The target is the flagellar protein FlgN from the Terrabacteria group.

Target sequence: MHMGSTAGQLRQILERELAIHRELLRLARSRHLLLKQGRFDEAADLAVLEAAYIVTLRELEARRRQLRHKTSTTVPDVATFTRQIATLVRGLGAVERANRTLWSERVLAPALAAIASASTSQAQARLN

Starting nanobody, numbered sequentially like the target rather than by an antibody scheme: QVQLVESGGGLVQAGGSLRLSCAASRSTSRILIMGWYRQAPGKQRELVADITLLGSTIYADSVKGRFTIARDNAKNTAYLQMNSLKPEDTAVYYCNALGVGGGASELWGQGTQVTVSS

Modelled complex:
Amino acid sequence: MHMGSTAGQLRQILERELAIHRELLRLARSRHLLLKQGRFDEAADLAVLEAAYIVTLRELEARRRQLRHKTSTTVPDVATFTRQIATLVRGLGAVERANRTLWSERVLAPALAAIASASTSQAQARLN
Amino acid sequence: QVQLVESGGGLVQAGGSLRLSCAASRSTSRILIMGWYRQAPGKQRELVADITLLGSTIYADSVKGRFTIARDNAKNTAYLQMNSLKPEDTAVYYCNALGVGGGASELWGQGTQVTVSS
């Protein structure tokens, strides 16, 4: 699909990618608040929406790669979008790391401790 | 199958307004990005406006401040309010949906003619 010059089409794809990265960061920050508040089911619901955005992002990236083969010159706007996306990706990484830590502390570790305690109690009952 | 049903368009004098609509028929799937592209005779198709499911908007520089895109997620419908129209806005306007869950990642409308007379 051609929507203008190859450089113009590339710019339009990057605008869409930038918008999706902004939405992903917004969703990650919302999940952070939900996890802090113990609202784990709602945080999981947002992860489903994140997955849908990621699928769309992958399609846009593939389309951009196909178009890049058609241009022999640097497009200055492309560098600006790339820097903006890189900043968002770094921010997203930081928030997602914090989210994984909260999930581990608030959900996983207590569940593992409960399993370990139940196993120990079973072993002691059998020795008696 | 999801289909895009476009409405609006027509002939209007410079300075006038039009409102385009685009509905994704028979879809319960979320559509991540809806928007419009336009193509004038002998010109390349260009992005006019996009809106994401959560409300982020993108406008071409040539329409910023004059056009407003909105969406009603319950109806899977997008609207393009076009104010202060200029003869340069004359084109076929195509609705676009990206990130559709029902088998295709991108759908296009049939297009609607917008003609702005001086």
């Amino acid at each position: 699909m051609h929507m203008g010059s190859t450089a113009g089409q590339l710019r339009q794809i990057l605008e869409r990618e930038l918008a999706i990265h902004r939405e992903l960061l917004r969703l990650a920050r919302s999940r952070h608040l939900l996890l802090k508040q113990g609202r784990f089911d709602e945080a999981a619901d947002l992860a489903v929406l994140e997955a849908a955005y990621i699928v769309t992002l992958r399609e846009l990236e593939a389309r951009r790669r196909q178009l890049r083969h058609k241009t022999s010159t640097t497009v200055p706007d492309v560098a600006t979008f790339t820097r903006q996306i890189a900043t968002l990706v770094r921010g997203l990484g930081a928030v997602e790391r914090a989210n994984r830590t909260l999930w581990s502390e608030r959900v996983l570790a207590p569940a593992l401790a409960a399993i370990a305690s139940a196993s120990t109690s079973q072993a002691q009952a059998r020795l008696n | 199958q999801v289909q895009l049903v476009e409405s609006g368009g027509g002939l209007v004098q410079a300075g006038g307004s039009l409102r385009l609509s685009c509905a994704a028929s028979r879809s319960t799937s979320r559509i991540l990005i809806m928007g419009w592209y336009r193509q004038a005779p002998g010109k390349q198709r260009e992005l006019v406006a996009d809106i994401t499911l959560l409300g982020s908007t993108i406008y071409a520089d040539s329409v910023k401040g004059r056009f407003t895109i909105a969406r009603d997620n319950a109806k899977n419908t997008a609207y393009l309010q076009m104010n202060s129209l200029k003869p340069e806005d004359t084109a076929v306007y195509y609705c676009n949906a990206l990130g559709v869950g029902g088998g295709a990642s991108e759908l296009w409308g049939q297009g609607t003619q917008v003609t702005v007379s001086s």

All structures and effects on binding described here are computed predictions, not laboratory measurements.

The first variant makes the change Thr52→Ala in the binder's CDR2. The starting design has no reliable pose, so no contacts can be assigned to the threonine. The change is computed to be strongly favorable, and the variant becomes the parent, the design on which later ones are built and judged. Ala52 rests against the target's Glu23, suggesting that a smaller side chain lets the loop settle close to that helix.

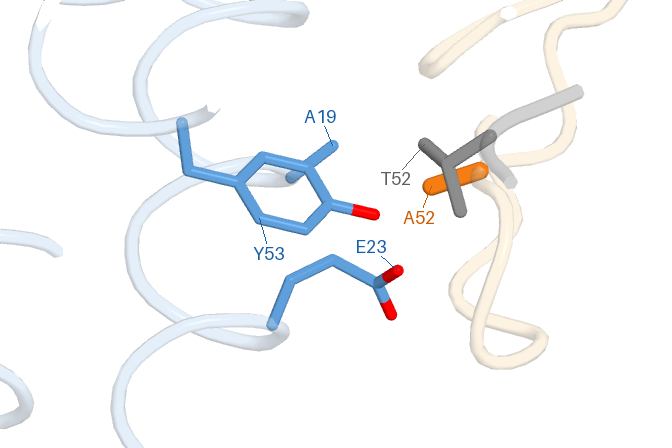
Thr52→Ala near target Ala19, Glu23 and Tyr53, with the old side chain gray, the new one orange and target residues blue. Only one of the repeated predictions is pictured each time, with dashes for its possible hydrogen bonds; some don't hold up in repeat predictions, and the text doesn't count them.

The next variant combines Asp50→Tyr in CDR2 with Leu98→Trp in CDR3. Asp50 forms a salt bridge with the target's Arg16, while Leu98 lies against target Arg16, Thr56 and Leu60. The pair is expected to hurt greatly and is discarded. No dependable pose remains. Losing the charge, crowding Arg16 with bulky rings, or both could be responsible.

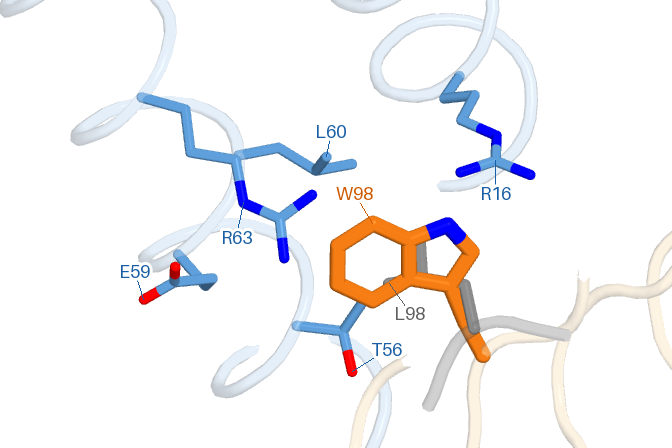
Leu98→Trp, overlaid on the parent's pose, with target Arg16, Thr56, Glu59, Leu60 and Arg63.

Gly55→Trp in CDR2 is then tried with Ala104→Tyr in CDR3. The glycine only grazes target Glu23 and Arg26, and the alanine touches target Glu59. Together the changes are computed to be highly unfavorable, and the parent stays. Trp55 hardly reaches Glu23, and Tyr104 still meets Glu59. Some contacts form elsewhere, but binder Tyr37 and Asp50 lose their interactions with Arg16, so the added bulk may shift the nanobody.

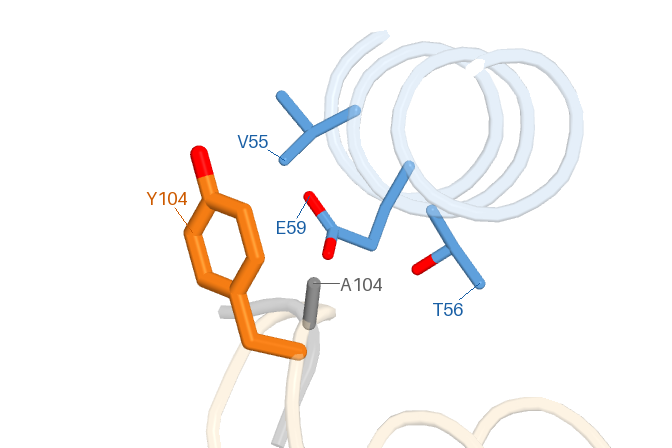
Ala104→Tyr beside target Val55, Thr56 and Glu59.

Another variant joins Arg30→Leu in CDR1 to Asp50→Gly, replacing a residue that leans on target Leu49 and the one that pairs with Arg16. This is expected to hurt severely and is dropped. The binder again has no trustworthy placement. Loss of the aspartate is the feature shared with the earlier Asp50 variant, although Leu30 may contribute.

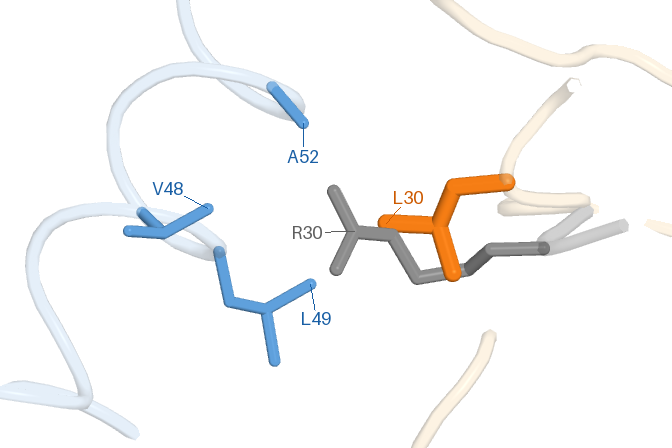
Arg30→Leu, overlaid on the parent's pose, with target Val48, Leu49 and Ala52.

Thr28→Ser alters a CDR1 residue with no consistent target contact, and the accompanying Glu106→Asp shortens a CDR3 residue salt-bridged to target Arg16 and Arg63. The result is computed to be about neutral, so the parent is retained. Ser28 makes no lasting contact either, and Asp106 only brushes the arginines. New packing elsewhere, including binder Val100 against target Ala52, may offset the shorter reach.

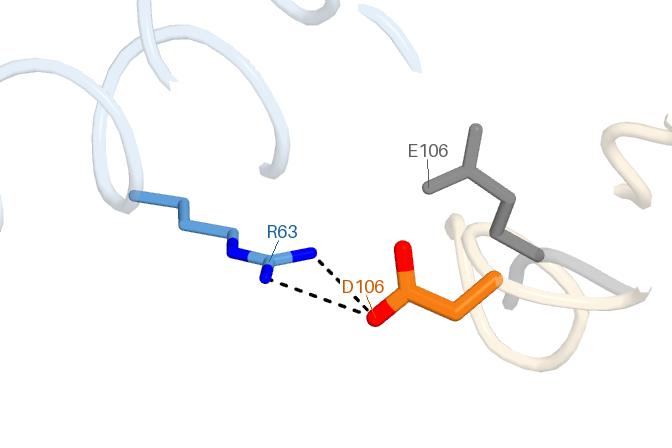
Glu106→Asp near target Arg63, with the parent overlaid on the variant's pose.

Ile33→Asp places a charge in CDR1 where the isoleucine packs against the target's Ile20. By itself, this change is computed to be very unfavorable, and it is rejected. The model no longer finds a convincing pose. A carboxylate is costly to bury against a hydrocarbon side chain, so this position probably needs to be nonpolar.

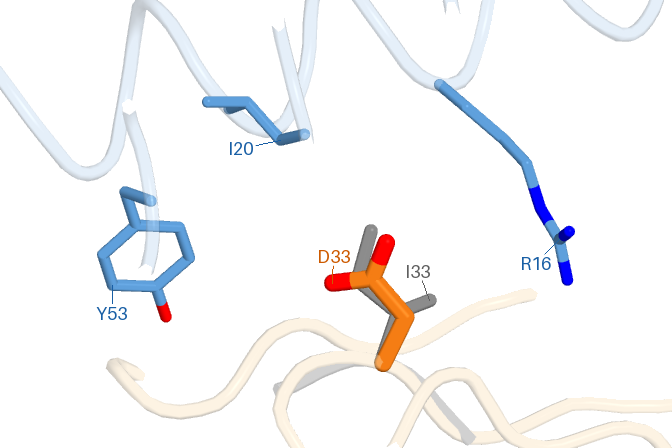
Ile33→Asp, overlaid on the parent's pose, with target Arg16, Ile20 and Tyr53.

In CDR2, Ser56→Gly removes a side chain that touches and hydrogen-bonds to target Glu23, which the serine's backbone also bonds to. The change is expected to make little difference and is not kept. Gly56 merely skims Glu23 and Arg26, and the Asp50 salt bridge disappears, while the backbones of binder Leu32 and Ala104 gain hydrogen bonds to target Tyr53 and Glu59. The interface appears to trade one set of contacts for another.

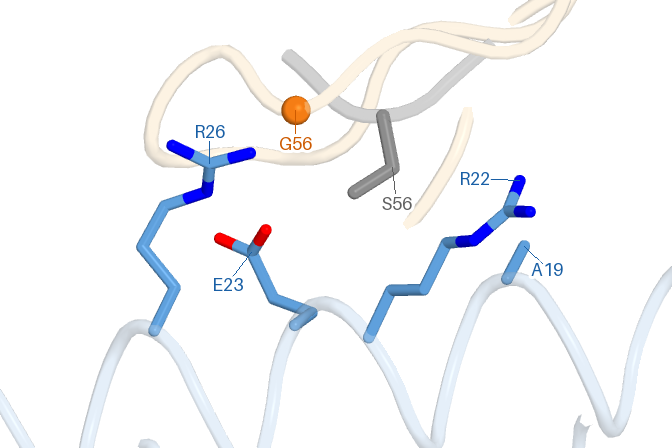
Ser56→Gly among target Ala19, Arg22, Glu23 and Arg26.

Leu53→Phe in CDR2 comes next, with Gly103→Ser in CDR3. Leu53 contacts target Leu49 and makes backbone hydrogen bonds to target Glu23 and Tyr53, whereas Gly103 scarcely meets target Val55 and Thr56. The combination is expected to help, and both changes enter the parent. Each new residue keeps its predecessor's partners, so the contacts do not explain the gain. The ring may cover Leu49 better, but its effect cannot be separated from the serine's.

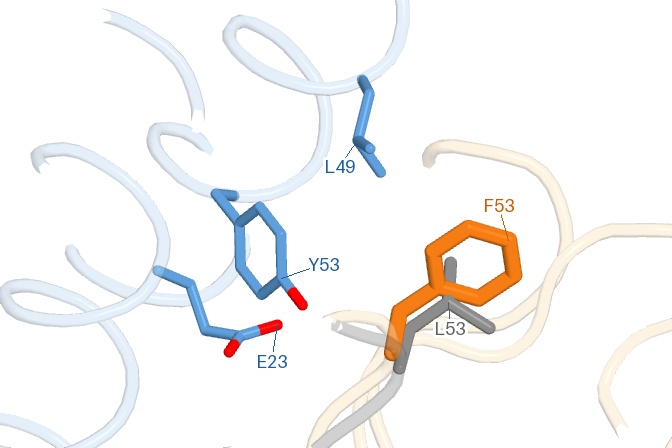
Leu53→Phe beside target Glu23, Leu49 and Tyr53.

The following variant carries Leu54→Phe in CDR2 and Val100→Phe in CDR3. Leu54 nestles among target Glu23, Arg26, Leu27 and Leu49, with backbone hydrogen bonds to the first two, while Val100 has no stable contact. The outcome is computed to be strongly unfavorable, leaving the parent in place. Phe54 keeps the backbone bonds and packs against Leu27, Leu46 and Leu49, and Phe100 finds no regular partner. These contacts offer no clear reason for the decline.

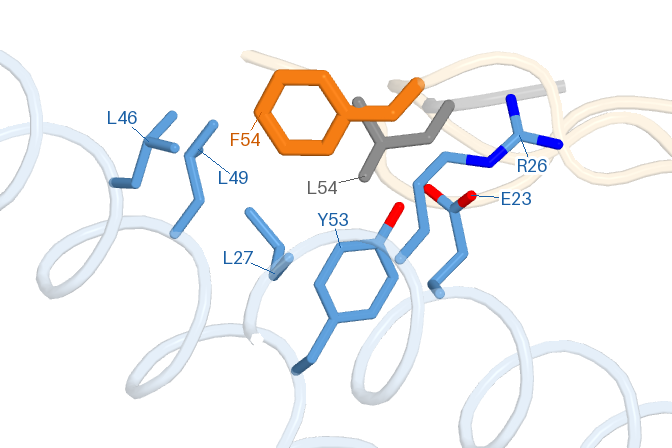
Leu54→Phe among target Glu23, Arg26, Leu27, Leu46, Leu49 and Tyr53.

Leu54→Phe is tried again at the same site, now with Ser56→Thr, which alters the serine bonded to target Glu23. This pairing is computed to be favorable and becomes the parent. Phe54 packs against Glu23, Leu27 and Leu49 with its backbone bonds intact. Binder Thr56 preserves the hydrogen bonding to Glu23 and also reaches target Ala19 and Arg22, plausibly through its extra methyl group. Neither change is isolated, but Phe54 is evidently acceptable here, casting suspicion on Phe100 in the previous variant.

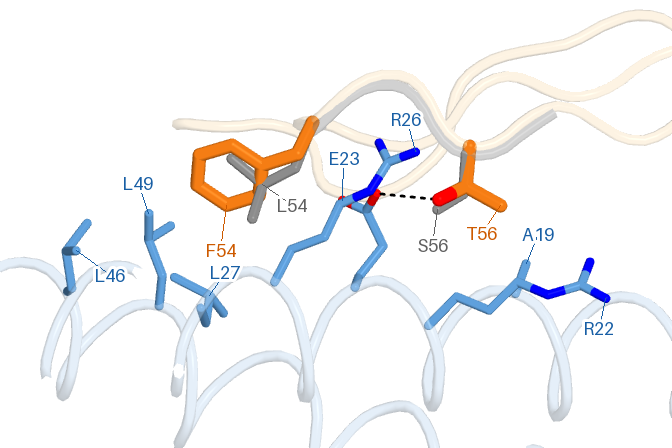
Leu54→Phe and Ser56→Thr with target Ala19, Arg22, Glu23, Arg26, Leu27, Leu46 and Leu49.

Leu32→Ile moves the branch point of a CDR1 side chain lying against target Ala52 and Tyr53. It is expected to have essentially no effect, and the leucine stays. Ile32 keeps these partners and adds target Thr56, while the binder's Phe53 exchanges its backbone bond to Tyr53 for packing. Either aliphatic shape seems to suit this surface.

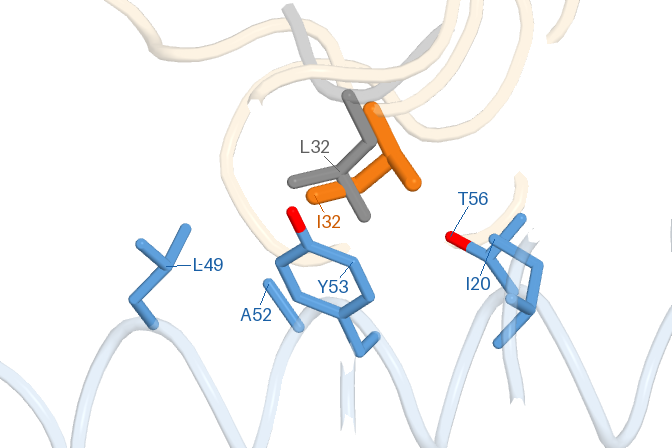
Leu32→Ile beside target Ile20, Leu49, Ala52, Tyr53 and Thr56.

Phe53→Val shrinks the residue covering target Leu49, and Glu106→Asp again shortens the partner of target Arg16 and Arg63. The two are expected to hurt substantially, and neither is adopted. Val53 retains the backbone bonds but packs against Tyr53 instead of Leu49, which also loses binder Arg30. Asp106 pairs only with Arg63. Since Asp106 appeared in a neutral variant earlier, uncovering Leu49 is the likelier cause, though the parent has changed since then.

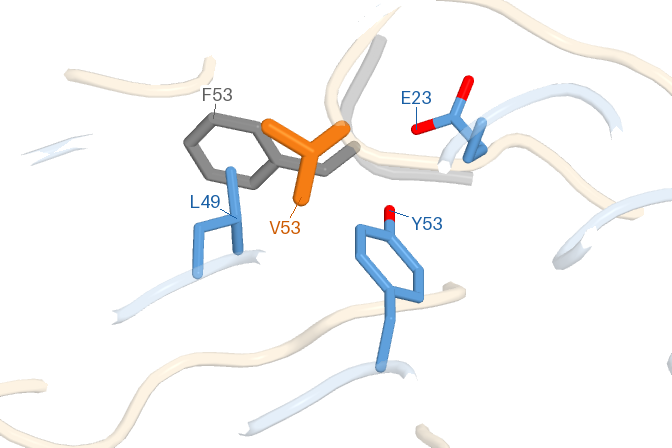
Phe53→Val beside target Glu23, Leu49 and Tyr53.

Within CDR3, Val100→Phe is now combined with Ala104→Ser. The valine has no persistent contact, and the alanine sits against target Glu59. Computed to be very unfavorable, this variant is set aside. Phe100 again gains no steady partner and Ser104 still touches Glu59, so the contacts leave the loss unexplained. Both variants containing Phe100 fare poorly, perhaps because the ring disturbs the loop, but so do both that replace Ala104.

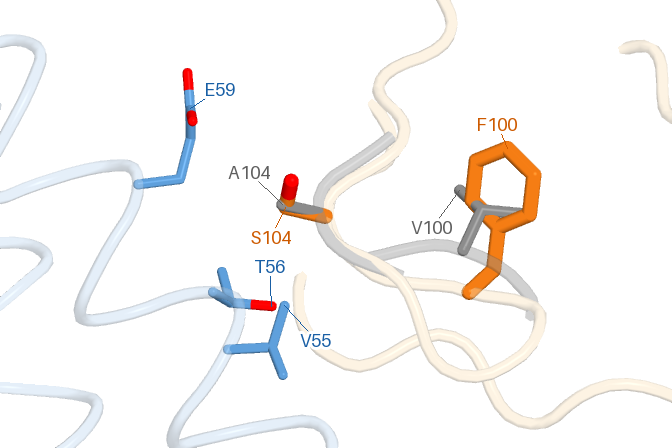
The variant with Ala104→Ser and Val100→Phe, shown near target Val55, Thr56 and Glu59.

Leu32→Tyr enlarges the residue facing target Ala52 and Tyr53, while Asp50→Arg reverses the charge facing target Arg16. The pair is expected to hurt badly and is not carried forward. No credible pose survives. Repulsion between the arginines is a likely cause, in keeping with the other Asp50 replacements, although the tyrosine may also be too large.

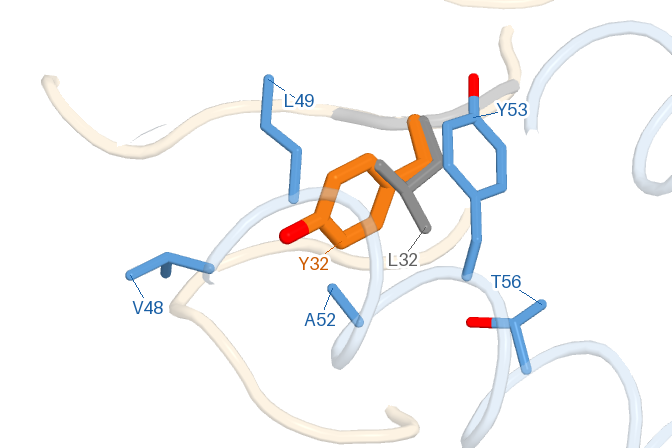
Leu32→Tyr, overlaid on the parent's pose, with target Val48, Leu49, Ala52, Tyr53 and Thr56.

Ile58→Leu reshapes a CDR2 side chain that lies along target Glu15, Arg16 and Ala19. The change is computed to be strongly unfavorable, so the isoleucine remains. Leu58 no longer touches Ala19, and binder Tyr37 loses its packing and Asn96 its hydrogen bond with Arg16. A new bond from binder Thr56 to target Arg26 does not appear to compensate. Isoleucine's branching near the backbone may support the fit around Arg16.

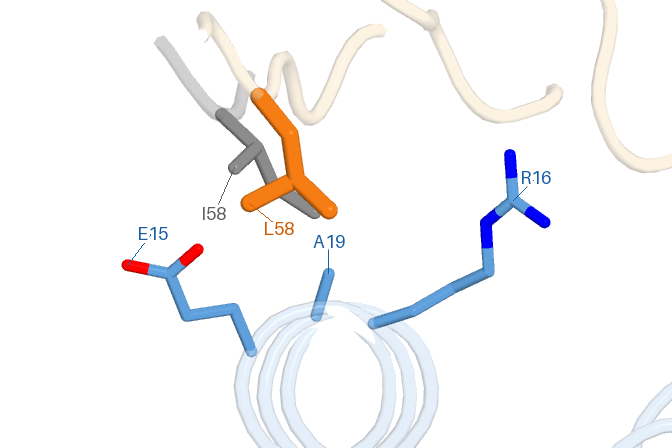
Ile58→Leu beside target Glu15, Arg16 and Ala19.

Gly55→Arg adds a long, charged side chain where the glycine sits at the fringe of target Glu23 and Arg26. This is expected to neither help nor hurt appreciably, and the parent is unchanged. Arg55 remains in only glancing contact with them, although binder Thr56 gains a hydrogen bond to Arg26. The side chain probably points toward solvent.

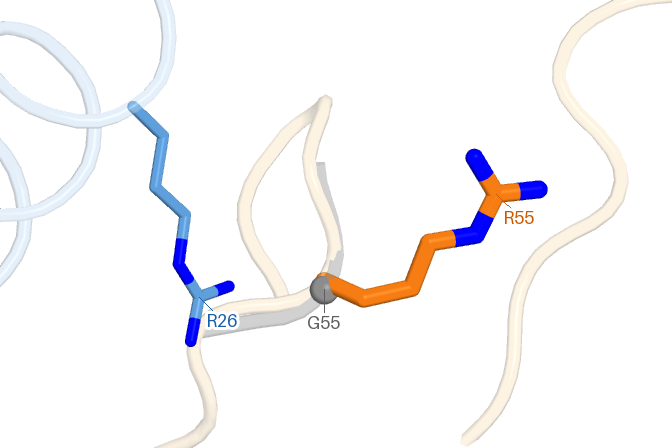
Gly55→Arg near target Arg26.

The best design overall carries Thr52→Ala, Leu53→Phe, Leu54→Phe, Ser56→Thr and Gly103→Ser. It is computed to be far more favorable than the starting nanobody, and its interface is predicted with confidence.

Final sequence: QVQLVESGGGLVQAGGSLRLSCAASRSTSRILIMGWYRQAPGKQRELVADIAFFGTTIYADSVKGRFTIARDNAKNTAYLQMNSLKPEDTAVYYCNALGVGGSASELWGQGTQVTVSS

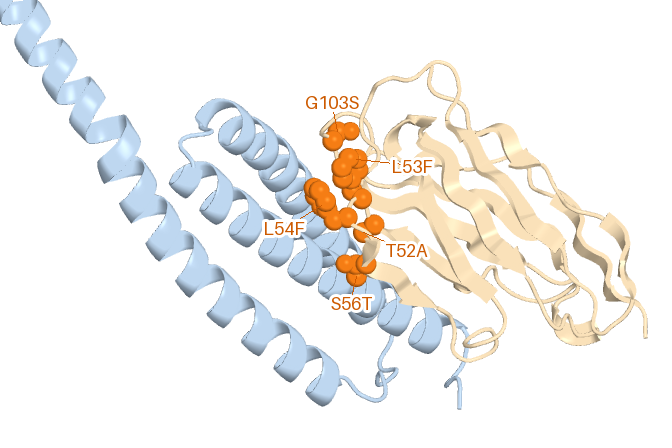
The final complex, with the target pale blue, the binder pale orange and side chains that differ from the start shown as orange spheres.

The predictions favor a binder that surrounds the target's Arg16 and fits CDR2 closely around its Glu23. At Arg16, binder Asp50 and Glu106 supply negative charge, Tyr37 and Asn96 supply hydrogen bonds, and Ile58 and Leu98 provide packing. At Glu23, the preferred arrangement is a small residue at binder position 52, backbone hydrogen bonds from positions 53, 54 and 56, and threonine at 56. The target's Leu27 and Leu49 suit large hydrophobic residues such as Phe53 and Phe54, while its Ile20, Ala52 and Tyr53 suit aliphatic residues at binder positions 33 and 32. Binder Arg30 pairs with target Asp45, and framework Gln44 and Leu47 extend the interface to target Ser5, Gln9 and Gln12.

The clearest changes to avoid, each tested alone, are aspartate at position 33 and leucine at 58. Replacing Asp50, shrinking Phe53, enlarging Val100 and altering Ala104 are also disfavored by the predictions, though only on evidence from paired changes.